Designing a small binder for a cyclic diguanosine monophosphate-binding protein

The surface this binder covers on its target, a cyclic diguanosine monophosphate-binding protein, consists of an exposed strand edge and the helices beside it. It offers backbone hydrogen bonds, hydrophobic side chains and charges of both signs. The 63-residue minibinder lays a short strand along the edge and a helix against the target's helices.

Target sequence: MATESDKQERRRHTRVDFRADARLNTDGSQWPCELLNVSVKGALLTRPEGWPGNEGDRSLLSIALEGGAPVEMEVNVVRVEAEKVACDWDMFDVAGFVQLRRMLEQQLGDPELVARELTQLYSQD

Starting binder: SLRFSRNPKFALKDARDIQRRIEELERIMREEGPTDDLEHELYVLRRLRDILYEVVAEQRRRQ

Computed backbone of the complex, before any changes:
Amino acid sequence: MATESDKQERRRHTRVDFRADARLNTDGSQWPCELLNVSVKGALLTRPEGWPGNEGDRSLLSIALEGGAPVEMEVNVVRVEAEKVACDWDMFDVAGFVQLRRMLEQQLGDPELVARELTQLYSQD
Amino acid sequence: SLRFSRNPKFALKDARDIQRRIEELERIMREEGPTDDLEHELYVLRRLRDILYEVVAEQRRRQ
């Protein structure tokens, strides 16, 4: 069973279903995928066909957003499943962070959510 | 482009970089006047800067 601390860690990072075309840049090649959801901690993606990535890899994630240049962020691959890849952010692009904040706060109606969860992310117990 | 790290080791450097961007945007606002996009970006950057400085303060309390 998950401990109470583990359950609290999962509940600290609100995920918003957000669909966008994305690309993982792994080993100099770009691999198309779809963003499925995002949080302050990271992103869930569809697993690209033939993608050679593994847990522990670093990669560049490019997300296509409407009305602007793609958002590029460095990520760590934390889990690889048959159809999905989970990543944690390693470096936040500030322009991308502003867009992420807007999406999360508008969808959830909580103007302080991102600040609260980002503070918690840096404080991880 | 302007970036910040998930790793708190870089919080001070990141906060300083963000503060410089804030100062640039504040100058633009004085010279060209406010827009909704500019005010939104400044709001987000100021909040982020404050979070990163608190990370630095917390690190110093733990050392």

Every structure and outcome here is computed, with each verdict coming from a score of the predicted interface rather than from an experiment. In each round, a script mutates the current lead, meaning the best binder so far. Mutations always refer to the binder.

Round 1. What does Phe4Ile do in the binder's strand? Result: It is predicted to weaken binding greatly. Isoleucine keeps the backbone hydrogen bond to target Phe92 and still touches target Phe92 and Val94, but no longer reaches target Phe97. Binder Leu48 loses Phe97 too, and new contacts elsewhere do not compensate. The shorter side chain probably leaves a hydrophobic space underfilled.

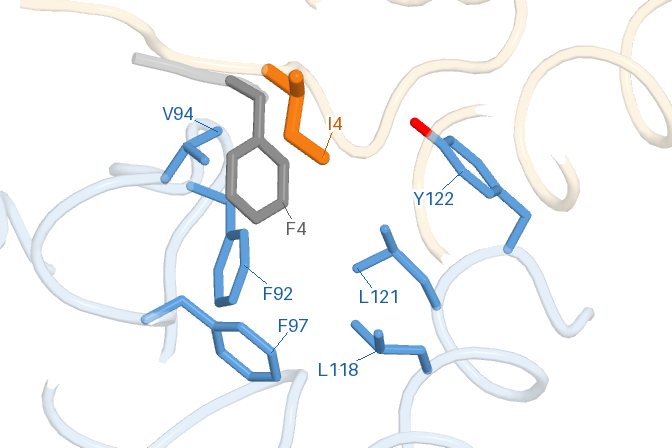
Phe4Ile, with the old side chain in gray, the new one in orange, and target residues including Phe92, Val94 and Phe97 in blue. Here and below, any dashes link polar atoms that lie close in one sampled model; the text counts only contacts that most of the models share.

Round 2. How does Leu2Ile+Leu52Phe fare, changing the opening loop and the interface helix? Result: The pair scores below the current lead. Binder residue 2 keeps its backbone hydrogen bond and contact with target Val94, and residue 52 still rests against target Tyr122. These contacts do not explain the drop.

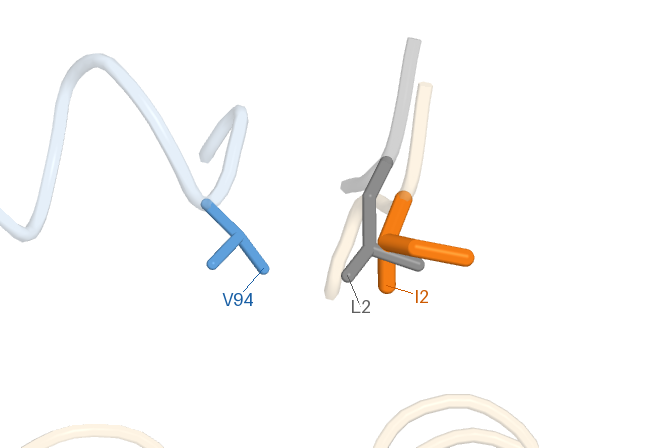
Leu2Ile beside target Val94.

Round 3. What happens with Ser5Leu in the strand? Result: The variant is far inferior by the score. Serine lies against target Met91 while its backbone hydrogen bonds to target Tyr122. With leucine, the binder cannot be placed reliably, so the cause is uncertain.

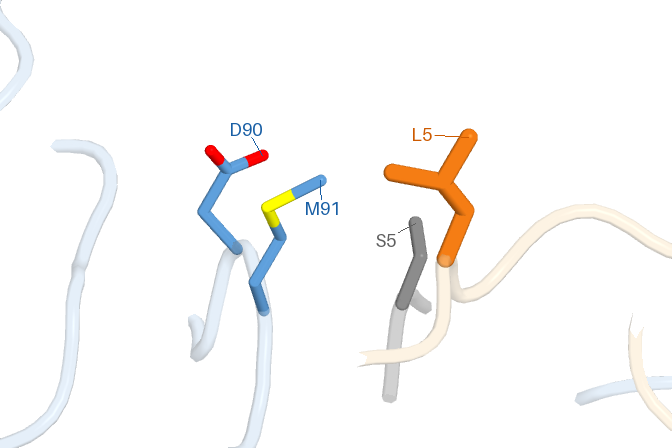
Ser5Leu near target Asp90 and Met91.

Round 4. How does Phe4Met, trading a ring for a flexible chain, compare? Result: A much weaker binder is expected. The prediction settles on no dependable arrangement. Like isoleucine, methionine is hydrophobic, which suggests that the space among target Phe92, Val94 and Phe97 calls for phenylalanine's shape as well as its oily character.

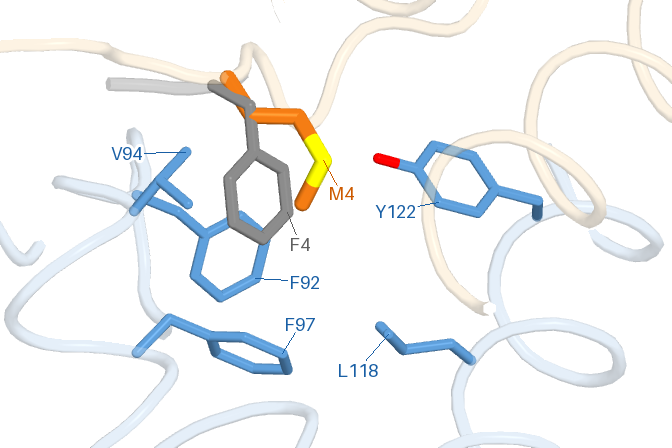
Phe4Met among target Phe92, Val94 and Phe97.

Round 5. What does Pro8Gly do in the loop after the strand? Result: It scores far below the current lead. Proline sits against target Tyr122, whereas the glycine variant has no trustworthy placement. Removing the ring may both cost that contact and loosen the loop.

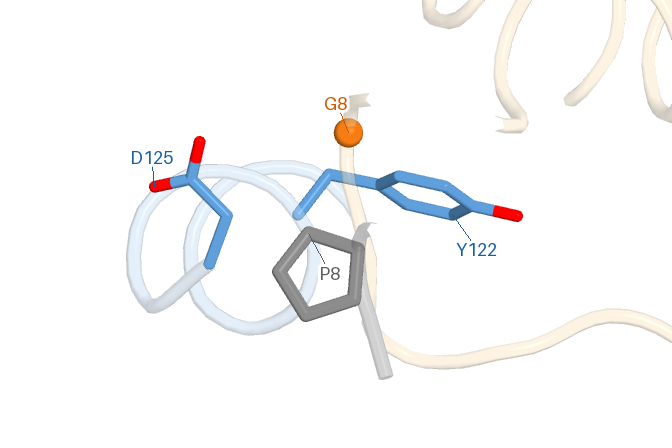
Pro8Gly near target Tyr122 and Asp125.

Round 6. What about Arg6Lys+Pro8Trp in the same loop? Result: Predicted binding weakens sharply. Binder Arg6 pairs its backbone with target Asp90, but lysine only grazes that region, and tryptophan hardly meets target Tyr122. The loop seems to lose its close fit, though either mutation could be responsible.

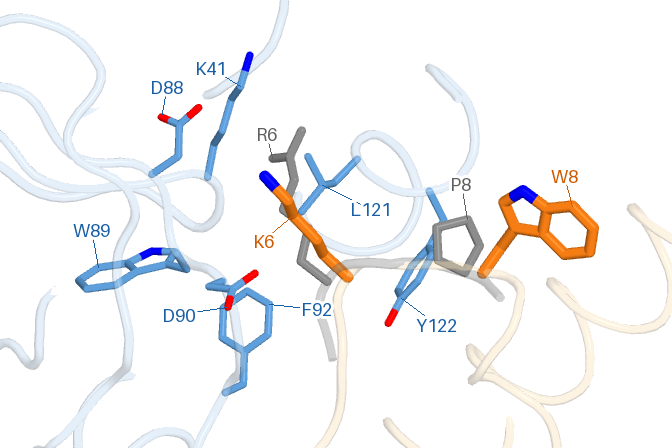
Arg6Lys+Pro8Trp with target Trp89, Asp90, Leu121 and Tyr122.

Round 7. How does the strand respond to Arg3Tyr+Phe4Asp? Result: The design falls far below the current lead in score. Its position on the target is unresolved. Tyrosine cannot reproduce the salt bridge from binder Arg3 to target Glu74, and aspartate would bring a charge among target Phe92, Val94 and Phe97. Both are plausible costs.

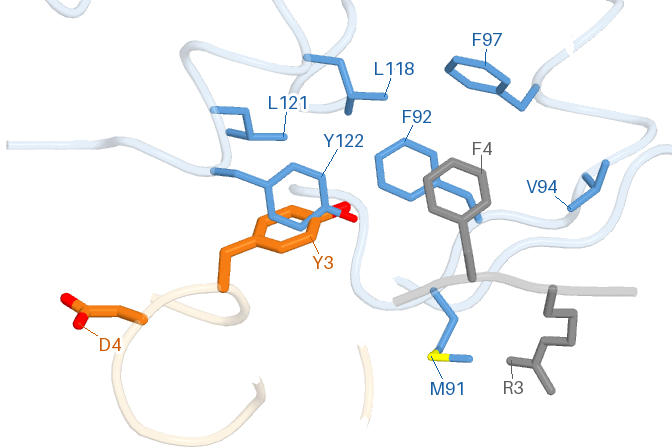
Arg3Tyr+Phe4Asp laid onto the earlier design's pose, with target Met91, Phe92, Val94 and Phe97.

Round 8. What comes of Phe4Met+Ile51Phe, which alters both strand and helix? Result: This is expected to be a far weaker binder. In the current lead, Ile51 touches target Ala115 and Leu118, but the variant yields no reliable complex. Phe4Met already scores very poorly alone, so little can be learned about Ile51Phe.

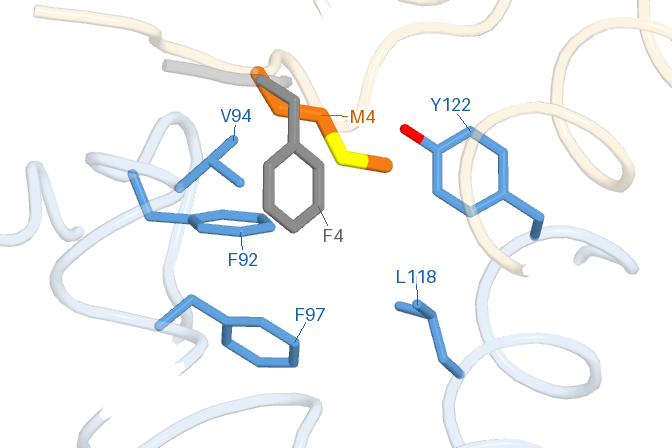
The Phe4Met mutation with target Phe92, Phe97 and Leu118.

Round 9. What is the effect of Val55Trp, further along the helix? Result: It is much inferior by the score. Tryptophan keeps valine's contact with target Tyr122 and adds a hydrogen bond to that residue's backbone, but binder Pro8 loses its contact with the same tyrosine. The large ring may disturb a site that several binder residues share.

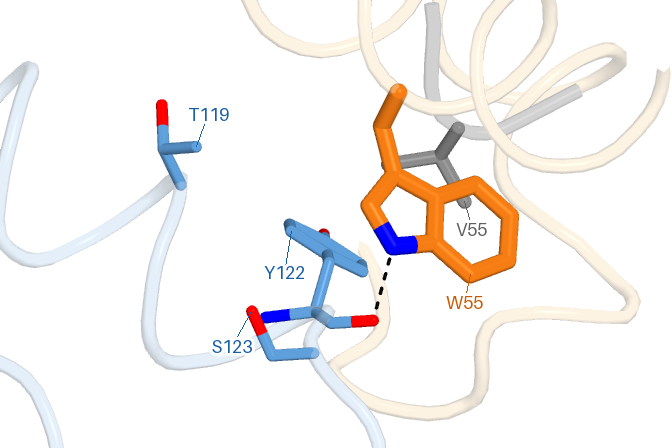
Val55Trp beside target Thr119, Tyr122 and Ser123.

Round 10. What is the effect of His40Tyr, early in the helix? Result: It is predicted to strengthen binding, and the variant replaces the starting design as the current lead. Histidine touches and hydrogen bonds to target Arg102. Tyrosine lies against target Val98 and Arg102, hydrogen bonding to the Arg102 backbone and to target Glu105. Binder Asp37 also gains a salt bridge to Arg102. A larger ring with a polar tip appears to suit this partly hydrophobic, partly charged patch.

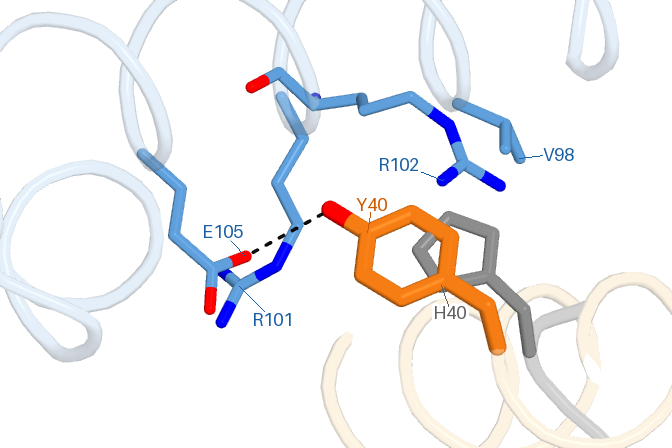
His40Tyr with target Val98, Arg101, Arg102 and Glu105.

Round 11. What follows from shrinking helix side chains with Asp37Ser+Val44Ala? Result: The score is about level, and the current lead stays. Serine gives up the salt bridge to target Arg102, while alanine keeps target Val98 but loses Phe97 and Arg101. Either those contacts matter little, or gains elsewhere, such as binder Ile51 meeting target Leu118, offset them.

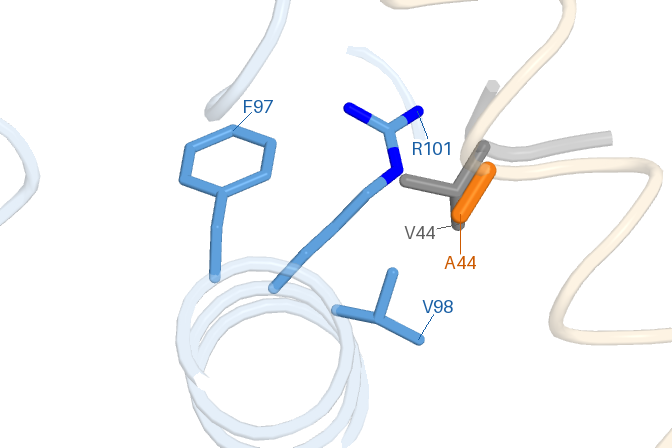
Val44Ala facing target Phe97, Val98 and Arg101.

Round 12. How does Leu2Ile+Phe4Ile fare with binder Tyr40 in place? Result: It scores far below the current lead. The backbone hydrogen bonds to target Val94 and Phe92 survive, but binder residue 4 again loses target Phe97, and binder Pro8 leaves target Tyr122. Given round 1, Phe4Ile is the likelier cause.

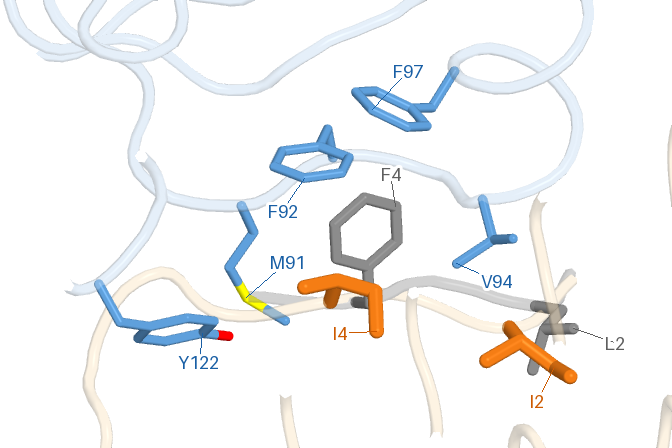
Leu2Ile+Phe4Ile with target Phe92, Val94 and Phe97.

Round 13. What does Arg47Asp+Leu52Phe do on the helix? Result: The pair is superior by the score, and both mutations join the current lead. Binder Arg47 forms a salt bridge with target Glu112 but sits close to the positive charge of target Arg101. Aspartate pairs with Arg101 instead, and binder Tyr43 gains a hydrogen bond to target Glu105. Phenylalanine, like leucine before it, rests on target Tyr122. Turning repulsion into attraction is a plausible explanation, but neither mutation is tested alone.

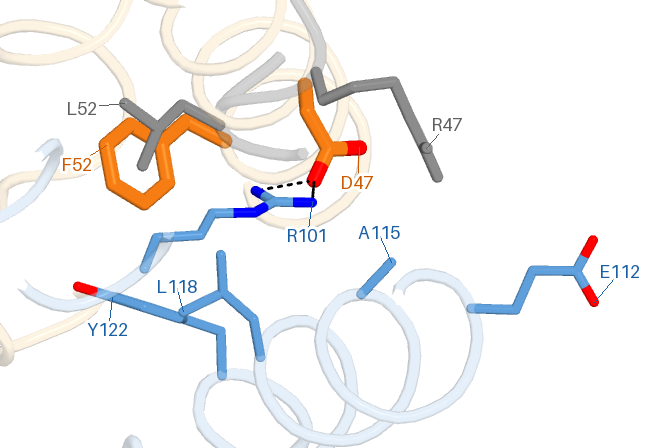
Arg47Asp+Leu52Phe with target Arg101, Glu112 and Tyr122.

Round 14. How does Arg62Lys, near the binder's end, compare? Result: Predicted binding is essentially unchanged, and the mutation is not kept. Arginine only brushes target Gln124 and Asp125, and lysine makes no lasting contact, so this position probably contributes little.

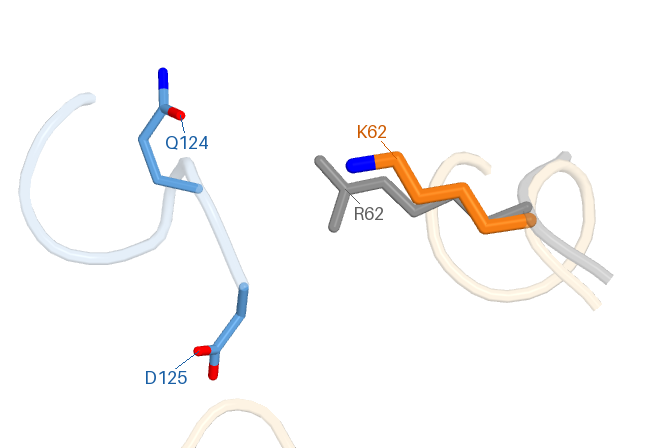
Arg62Lys near target Gln124 and Asp125.

Round 15. What happens with Ser5Met+Arg6Ile, where strand meets loop? Result: Binding is expected to be much weaker. Methionine preserves serine's contacts. Isoleucine keeps the backbone pairing with target Asp90 and adds contacts with target Trp89 and Phe92, but loses arginine's hydrogen bond to the backbone of target Leu121. Binder Tyr43 also loses its bond to target Glu105. These polar losses may outweigh the added hydrophobic contact.

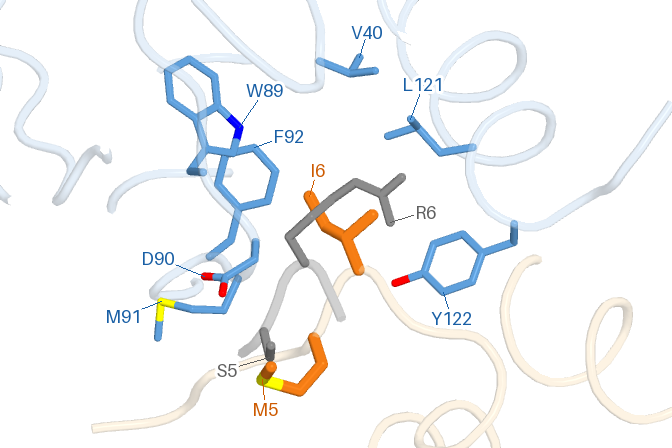
Ser5Met+Arg6Ile with target Trp89, Asp90, Met91 and Leu121.

Round 16. How does the helix respond to Tyr40Asp+Ile51Gln? Result: By the score, the variant is far inferior. No binding arrangement emerges with confidence. Aspartate removes the ring and could repel target Glu105, while glutamine puts a polar group where isoleucine meets target Leu118, Thr119 and Tyr122. Their effects cannot be separated.

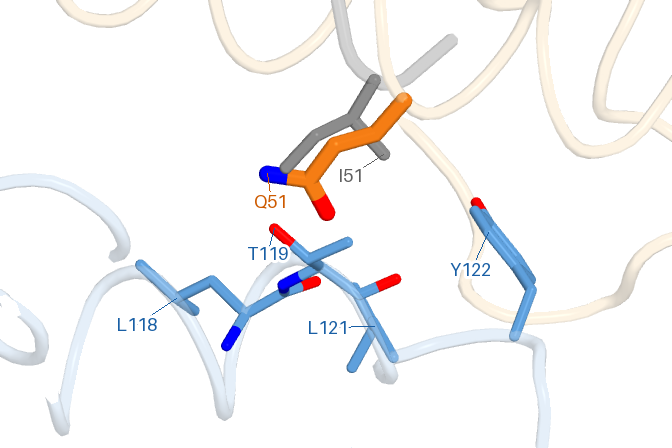
Ile51Gln among target Leu118, Thr119, Leu121 and Tyr122.

Round 17. What does Arg3Met+Phe4Tyr do in the strand? Result: It is predicted to weaken binding greatly. Methionine stays against target Met91 and Phe92 but forfeits the salt bridge to target Glu74. Tyrosine retains phenylalanine's contacts, yet binder Ser5 loses its backbone hydrogen bond to target Tyr122. The missing charge, a hydroxyl in a hydrophobic site, or both may be responsible.

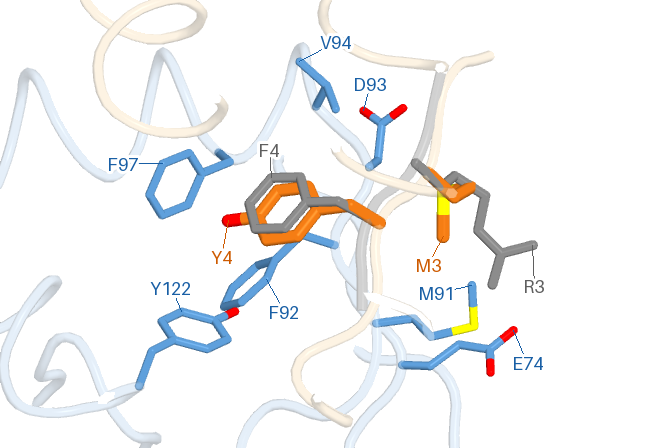
Arg3Met+Phe4Tyr with target Glu74, Phe92, Phe97 and Tyr122.

The best design overall is the lead from round 13, carrying His40Tyr+Arg47Asp+Leu52Phe. It scores far above the starting binder, and its interface is predicted with confidence.

Final binder: SLRFSRNPKFALKDARDIQRRIEELERIMREEGPTDDLEYELYVLRDLRDIFYEVVAEQRRRQ

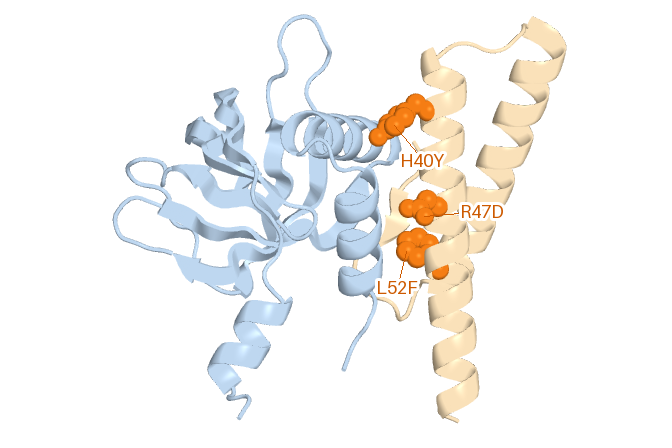
The final complex, with the target in pale blue, the binder in pale orange, and the side chains changed by His40Tyr+Arg47Asp+Leu52Phe as orange spheres.

What does this target want from a binder? Along its strand edge, the predictions favor backbone pairing from binder residues 2, 4 and 6 to target Val94, Phe92 and Asp90. They favor phenylalanine at position 4, reaching target Phe97, along with serine at 5 and proline at 8. The best design also keeps Arg3 against target Glu74 and Arg6 against target Leu121, though both are only ever mutated in pairs with other residues.

On the binder's helix, the predictions favor tyrosine at 40, spanning target Val98, Arg102 and Glu105. They also favor aspartate at 47, facing target Arg101, in combination with phenylalanine at 52. Hydrophobic residues at 48, 51, 52 and 55 cover target Phe97, Leu118 and Tyr122, while binder positions 37, 44 and 62 look more tolerant. The predictions argue against replacing binder Phe4, altering the loop after the strand, putting tryptophan at 55, or combining an acid at 40 with a polar residue at 51.